Scientist: The target is the polymer-forming protein from the Rhizobium/Agrobacterium group, possibly one domain of it: MDQHIGDLIVTDVTIVSRHVTGLTHVKPGGNLIASGGLSGGLKIEAGANAVVSGEVGRNIHNEGNLVLSGNVLGRILGPGSVIKSAEASVSGDDRPLTS

The starting nanobody, numbered sequentially along its chain, is: EVQLVESGGGLVQPGGSLTLSCAASGFTISTLVMAWYRQAPGKKRELVAGVTMKGKTEYMDSVKGRFTISRDNAKNSVYLQMNSLRAEDTAVYYCAAIKVYGRPYIYWGQGTLVTVSS

In silico complex, binder last:
């Protein structure tokens, strides 16, 4: 099994089918298609986009556009747009927010 | 009307080959990421292979060396050549066209069944 150890920086159109252990960070102009596990979480800056069908192990911090059909163990935070499919889940959404 | 229509699925013995085809209508694929996904009973849909508009390919580990994705922008079509098929490759295979620029968006085909069985 191939995996990416550490953080992954995405600045172009990138398809990721392997596991990423660190933070996946999609910078402006970046467009991520991820089917692998993103166990270190996902950050999407303004001007960036992500299509995620794998599992995200922490939070998604979204200032861009997200299409989600996978599972997020944490929360989706930030002002960016989110389109979730019926099979997607966000485990942290059922928890009370701290003030 | 936007459509992706898959063909080429069927029953094949282990070690056999199939070619899947996906024809797009109502839009051109040249600016899109094209991909094949599959879904076996009781499992989540998973990416099998993808190809960017610049021709860069990505494969899931279990199909590397056995499957080849290709695109033909002139025919507005994408293909998956599947060789050395195994029982674990049994699934419904879906063509996907992925718009990544601006607001991202996925077009899905209807699916074509591939059964690998003795």
């Amino acid at each position: 099994m191939d995996q990416h150890i550490g953080d992954l920086i995405v600045t172009d159109v990138t398809i990721v089918s392997r596991h990423v252990t660190g933070l996946t960070h999609v910078k402006p102009g970046g467009n991520l298609i991820a089917s692998g596990g993103l166990s270190g979480g996902l950050k999407i800056e303004a001007g960036a986009n992500a299509v995620v069908s794998g599992e995200v192990g922490r939070n998604i911090h979204n200032e861009g556009n997200l299409v989600l059909s996978g599972n997020v163990l944490g929360r989706i935070l930030g002002p960016g747009s989110v389109i979730k499919s019926a099979e997607a889940s966000v485990s942290g959404d059922d928890r009370p927010l701290t003030s | 009307e936007v459509q992706l229509v898959e063909s080429g699925g069927g029953l094949v013995q282990p070690g056999g080959s199939l070619t899947l085809s996906c024809a797009a209508s109502g839009f051109t694929i040249s600016t899109l990421v094209m991909a094949w996904y599959r879904q076996a009973p009781g499992k989540k849909r998973e990416l099998v292979a993808g190809v960017t508009m610049k021709g860069k390919t990505e494969y899931m580990d279990s199909v590397k060396g056995r499957f080849t994705i290709s695109r033909d922008n002139a025919k507005n079509s994408v293909y998956l050549q599947m060789n050395s098929l195994r029982a674990e490759d049994t699934a419904v295979y879906y063509c996907a066209a992925i718009k990544v620029y601006g607001r991202p968006y996925i077009y899905w085909g209807q699916g074509t069944l591939v059964t690998v069985s003795s």

Colleague: Every structure and change in binding here is predicted rather than measured.

Scientist: What does G102S do in the binder's CDR3?

Colleague: Predicted binding is improved. Glycine only grazes target N49 and N65, whereas serine makes a backbone hydrogen bond to N65. Binder Y101 gains backbone bonds to target N31 and N49, while binder V100 loses its own to N49, suggesting that the loop settles differently. This mutant becomes the incumbent, the design to build on and compare against.

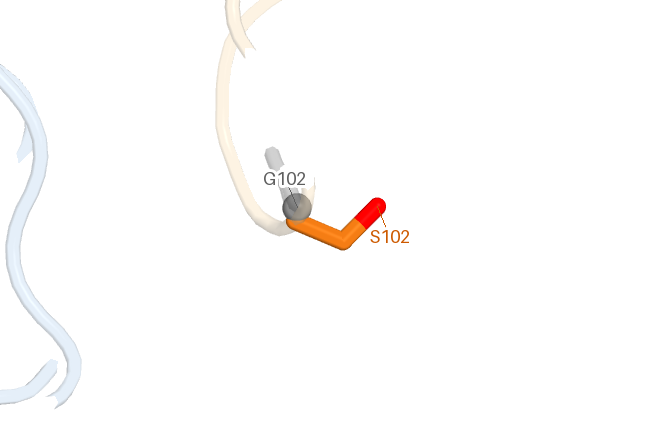
G102S, with the old residue gray and the new orange; target residues, blue in close-ups, are too distant to appear. Only one of the repeated predictions is pictured each time, with dashes for its possible hydrogen bonds; the description keeps to bonds found in a majority of the models.

Scientist: And P104Q, further along that loop?

Colleague: It is expected to hurt badly. Proline rests against target N49, N65 and V67; glutamine keeps N49 but trades the others for V51. Binder S102 loses its bond to target N65, and binder K64 its salt bridge with target D2. Proline's rigid ring may hold the loop in shape.

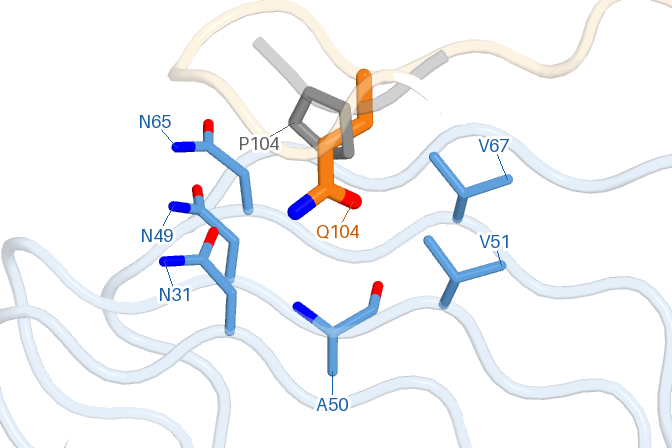
P104Q with target N49, V51, N65 and V67.

Scientist: What about G50R in CDR2?

Colleague: Predicted binding is far weaker. Glycine lies just within reach of target I15, perhaps leaving little room for a side chain. The arginine mutant cannot be placed reliably, so its contacts are unknown.

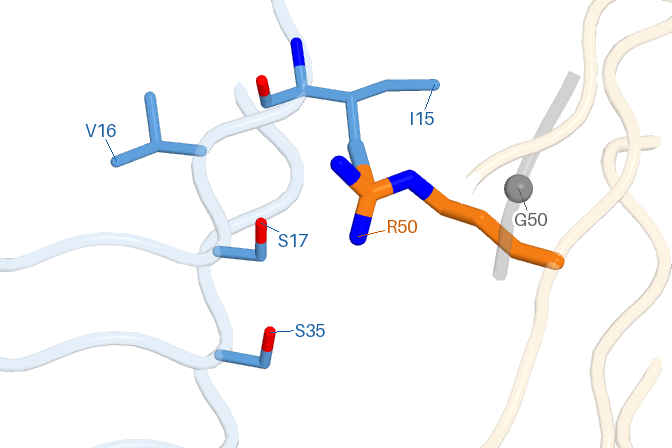
G50R with target I15, V16, S17 and S35.

Scientist: How does T52I+P104F fare?

Colleague: The predicted effect is strongly negative. In CDR2, isoleucine keeps threonine's contacts with target V13 and I15, while the CDR3 phenylalanine exchanges target N65 for V51. Binder V33 leaves target I15, and binder E58 loses its packing against target S17 and its bond to that backbone. Neither swap can be blamed alone.

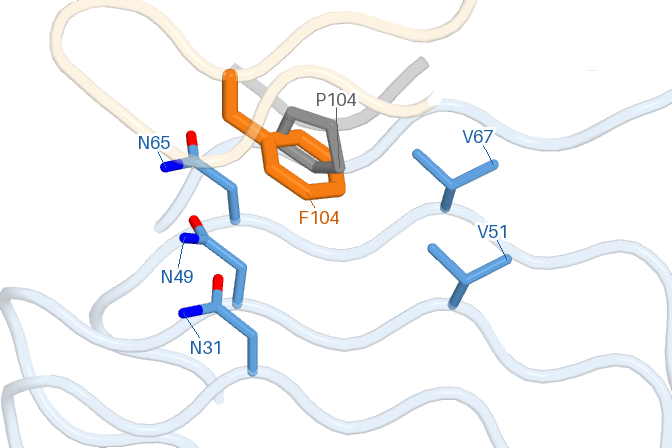
P104F with target N49, V51, N65 and V67.

Scientist: What happens with G50L?

Colleague: Predicted binding is sharply reduced. Leucine makes fuller contact with target I15 than glycine does, but binder V33 and T52 both lose that residue, and framework K44 loses its hydrogen bond to target N71. The added bulk seems to displace its neighbours.

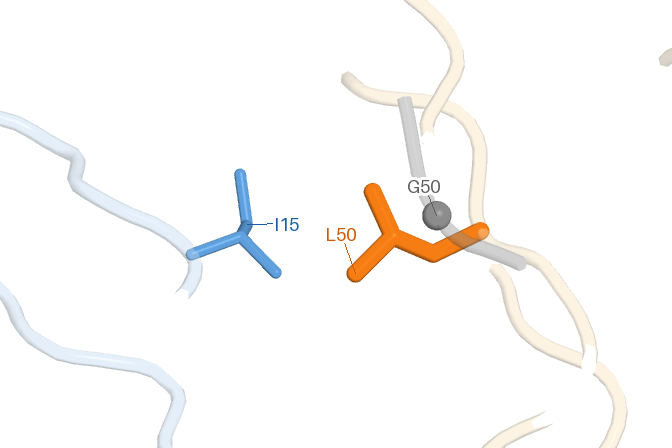
G50L beside target I15.

Scientist: And T52M?

Colleague: It is predicted to be highly deleterious. Methionine still meets target V13 and I15, yet binder V33 loses I15 and binder E58 loses its bond to the backbone of target S17. Compact threonine probably fits this stretch of strand better.

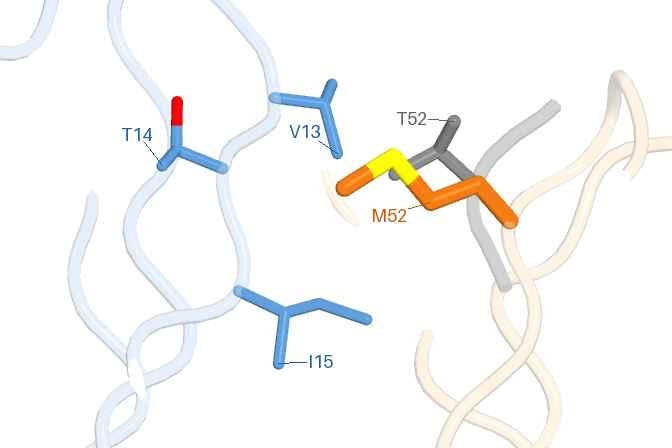
T52M with target V13, T14 and I15.

Scientist: What comes of T31G+M53Q?

Colleague: Predicted binding is weaker. Position 31 in CDR1 has no consistent target contact either way, and glutamine in CDR2 lies against target V13 as methionine does. The contacts don't explain the loss.

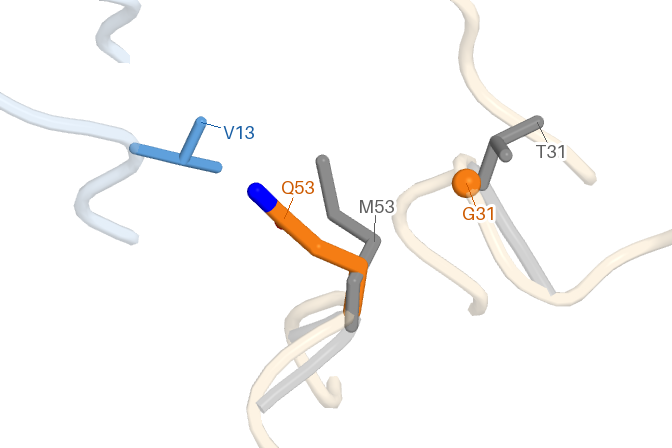
T31G+M53Q with target V13.

Scientist: How about M53P+I106V?

Colleague: The pair is expected to help, and joins G102S in the incumbent. Both contacts become lighter: proline only skims target V13, and CDR3's valine brushes target V51 and V67 where isoleucine sits firmly against V51. Binder S102 switches its backbone bond from target N65 to N49, while binder Y101 loses its bond to N49 and its packing against target N31. A better loop arrangement is plausible, but the credit cannot be divided.

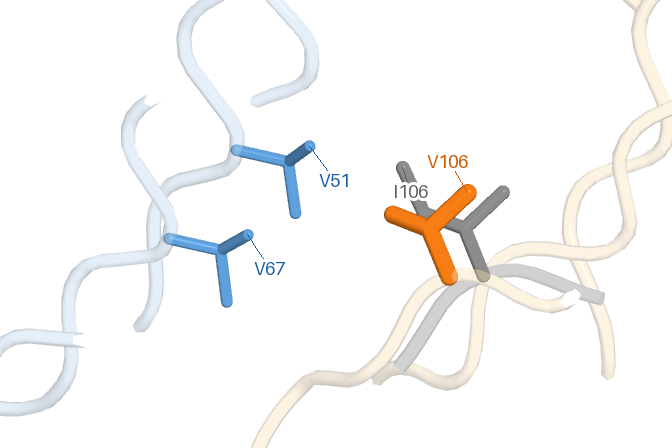
I106V with target V51 and V67.

Scientist: What does S102Y do there?

Colleague: Predicted binding is much weaker. The backbone bond moves from target N49 to N65. Binder V100 gains target V13, I33 and a bond to N49, but binder Y101 loses its hold on target V13 and N31. The large ring may rearrange the loop at Y101's expense.

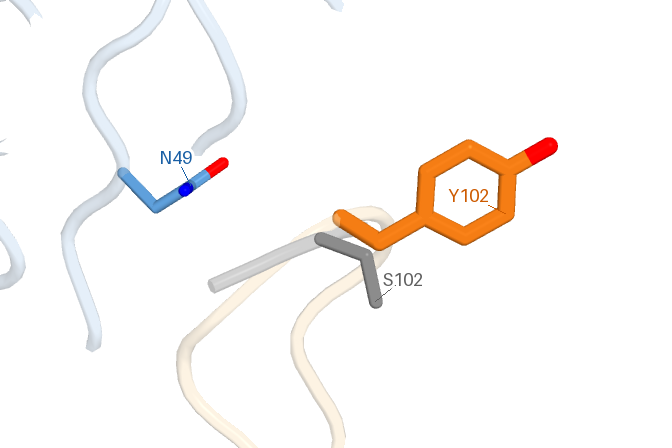
S102Y beside target N49.

Scientist: And P104Y?

Colleague: It is expected to hurt greatly. Proline nestles against target N49, N65 and V67, whereas tyrosine yields no trustworthy binding geometry from which to read contacts.

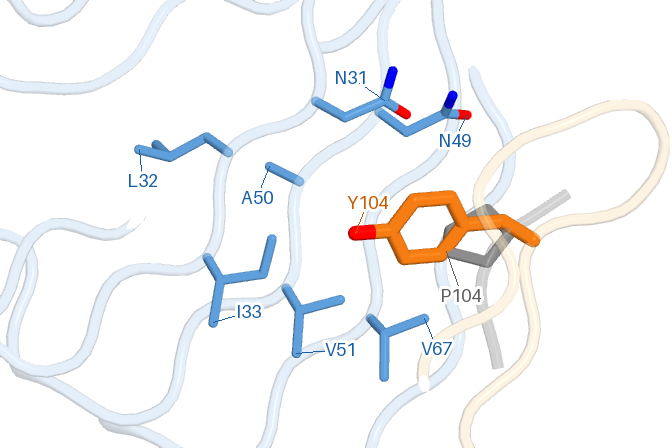
P104Y with target N31, I33, N49, V51 and V67.

Scientist: What about the smaller P104T?

Colleague: The predicted effect is negative. Threonine touches target N49 and V51 but gives up N65 and V67, although binder V106 gains packing against V51. Even a similar size apparently cannot replace proline's ring.

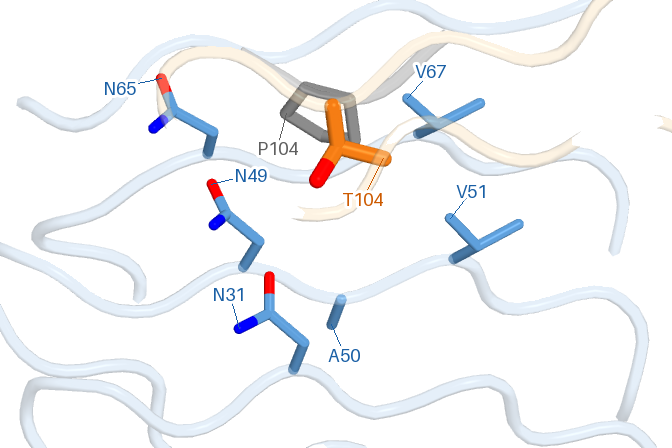
P104T with target N49, V51, N65 and V67.

Scientist: How does L32Y in CDR1 do?

Colleague: It is predicted to be beneficial, and the incumbent takes it on. Neither leucine nor tyrosine keeps a stable contact with the target, but binder V100 now rests against target V13. The effect is presumably indirect, perhaps through support of the loops.

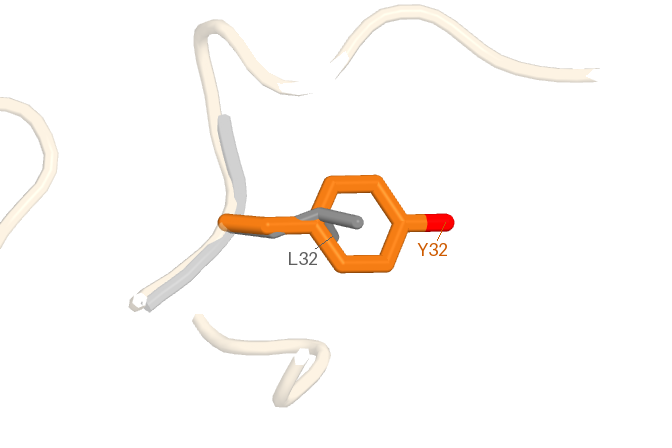
L32Y, with no target residue near enough to draw.

Scientist: What is the result of Y101Q+P104Y?

Colleague: Predicted binding is greatly reduced. In the incumbent, Y101 lies against target V13 and bonds through its backbone to N31, while binder P104 covers target N49, V51, N65 and V67. The mutant's placement is too uncertain to interpret. P104Y fares badly alone, so this says little about Y101Q.

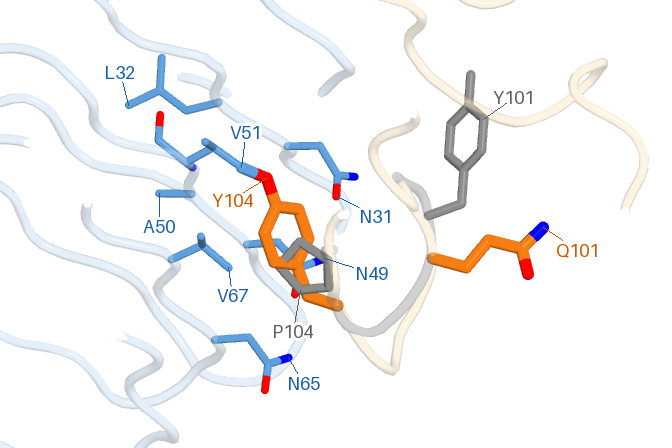
Y101Q+P104Y with target N31, N49, V51, N65 and V67.

Scientist: And the flexible side chain of G50M?

Colleague: The predicted effect is large and negative. Methionine reaches target I15 and I33, and new contacts appear, including binder Y37 against target S53 and a salt bridge from binder R45 to target E87. However, binder V33 loses target I15, binder T52 loses target V13, and binder E58 loses its bond to the target's S17 backbone. As with leucine, filling this space seems to disrupt the surrounding fit.

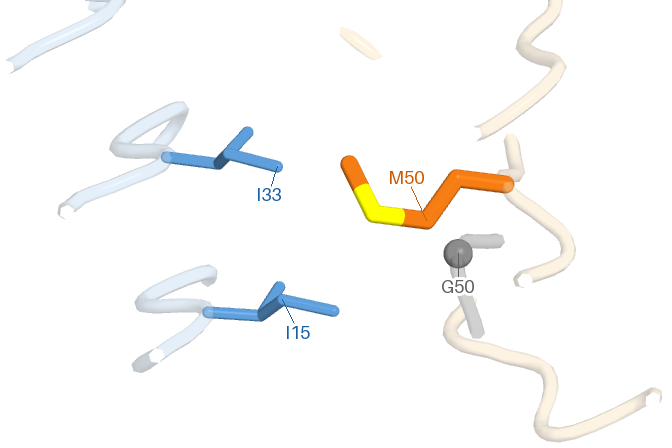
G50M with target I15 and I33.

Scientist: What about Y101T+S102T?

Colleague: Together they are expected to hurt severely. Binder residue 101 lets go of target V13 and N31, and residue 102 keeps only a faint touch on target N49 in place of its hydrogen bond. New bonds from binder V100 to target N31 and binder K44 to target E87 apparently don't compensate.

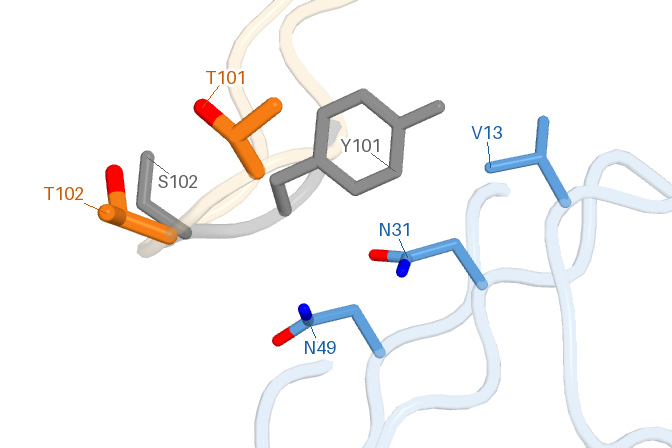
Y101T+S102T with target V13, N31 and N49.

Scientist: How does P104M compare?

Colleague: Predicted binding is far weaker. Methionine keeps target N49 and V51 and spreads over N31, I33 and A50, but leaves N65 and V67. Binder V106 also replaces I98 against target V51. Hydrophobic reach seems no substitute for proline's shape.

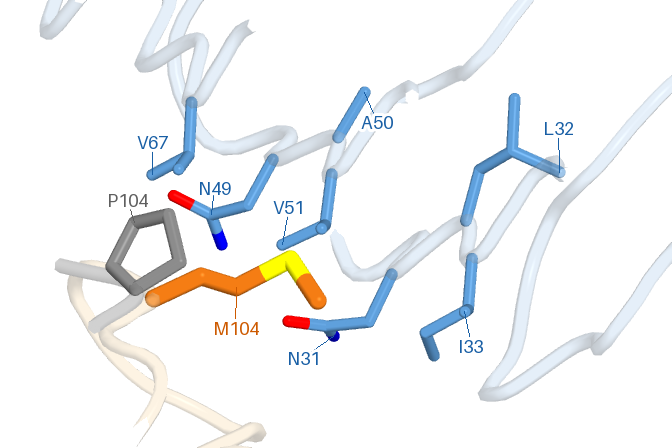
P104M with target N31, I33, N49, A50 and V51.

Scientist: And Y59F+S102Y?

Colleague: That mutant is predicted to be strongly deleterious. In CDR2, phenylalanine preserves the backbone bond to target S17, which needs no side-chain hydroxyl. Binder Y102 again shifts its bond from target N49 to N65, while binder R103 loses N65 and binder P104 loses target V51. Given its result alone, S102Y is the likelier cause.

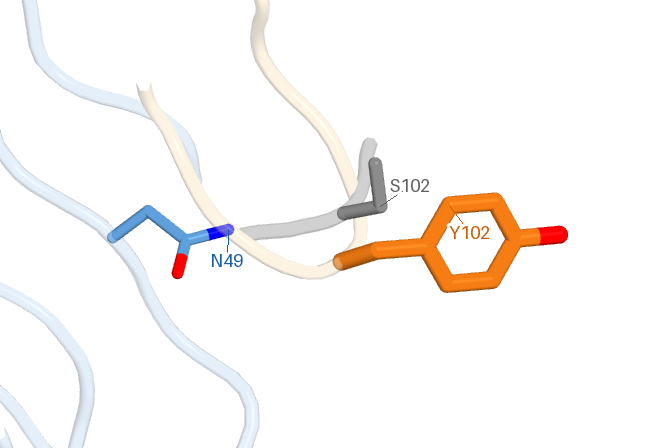
S102Y near target N49.

Scientist: What does E58T do in CDR2?

Colleague: Predicted binding is reduced. Glutamate lies along target I15 and S17, hydrogen bonding to both the backbone and side chain of S17. Threonine retains only I15, probably being too short to make those bonds. Binder R103 also loses target N65.

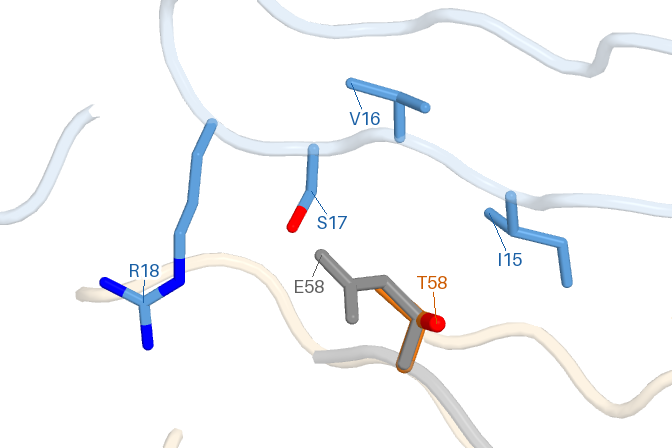
E58T with target I15, V16, S17 and R18.

Scientist: Which design comes out best overall?

Colleague: L32Y+M53P+G102S+I106V, with a confidently modelled interface and much stronger predicted binding than the start: EVQLVESGGGLVQPGGSLTLSCAASGFTISTYVMAWYRQAPGKKRELVAGVTPKGKTEYMDSVKGRFTISRDNAKNSVYLQMNSLRAEDTAVYYCAAIKVYSRPYVYWGQGTLVTVSS

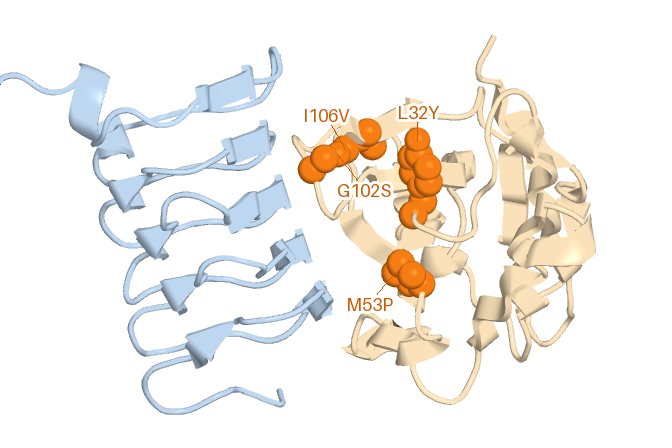
The final complex, with the target pale blue, the binder pale orange and the changed side chains as orange spheres.

Scientist: So what does this target want from a binder?

Colleague: The predictions favor nonpolar packing over the target's strand residues V13, I15, I33 and V51, supplied by binder V33, T52, I98, V100, Y101 and P104. Hydrogen bonds border that patch: binder E58 and the Y59 backbone engage target S17, while the backbones of binder Y101 and S102 engage target N31 and N49.

Among the binder residues tried, they favor glycine at 50, compact threonine at 52, a long hydrogen bond acceptor at 58, small serine at 102 and proline at 104. They also favor tyrosine at 32 and the P53 and V106 pair, despite little direct contact. Tyrosine at 101 looks worth keeping, though it is only changed alongside other swaps. They disfavor bulk at 50, 52 or 102, shortening 58 and replacing P104, even when the swap brings new contacts.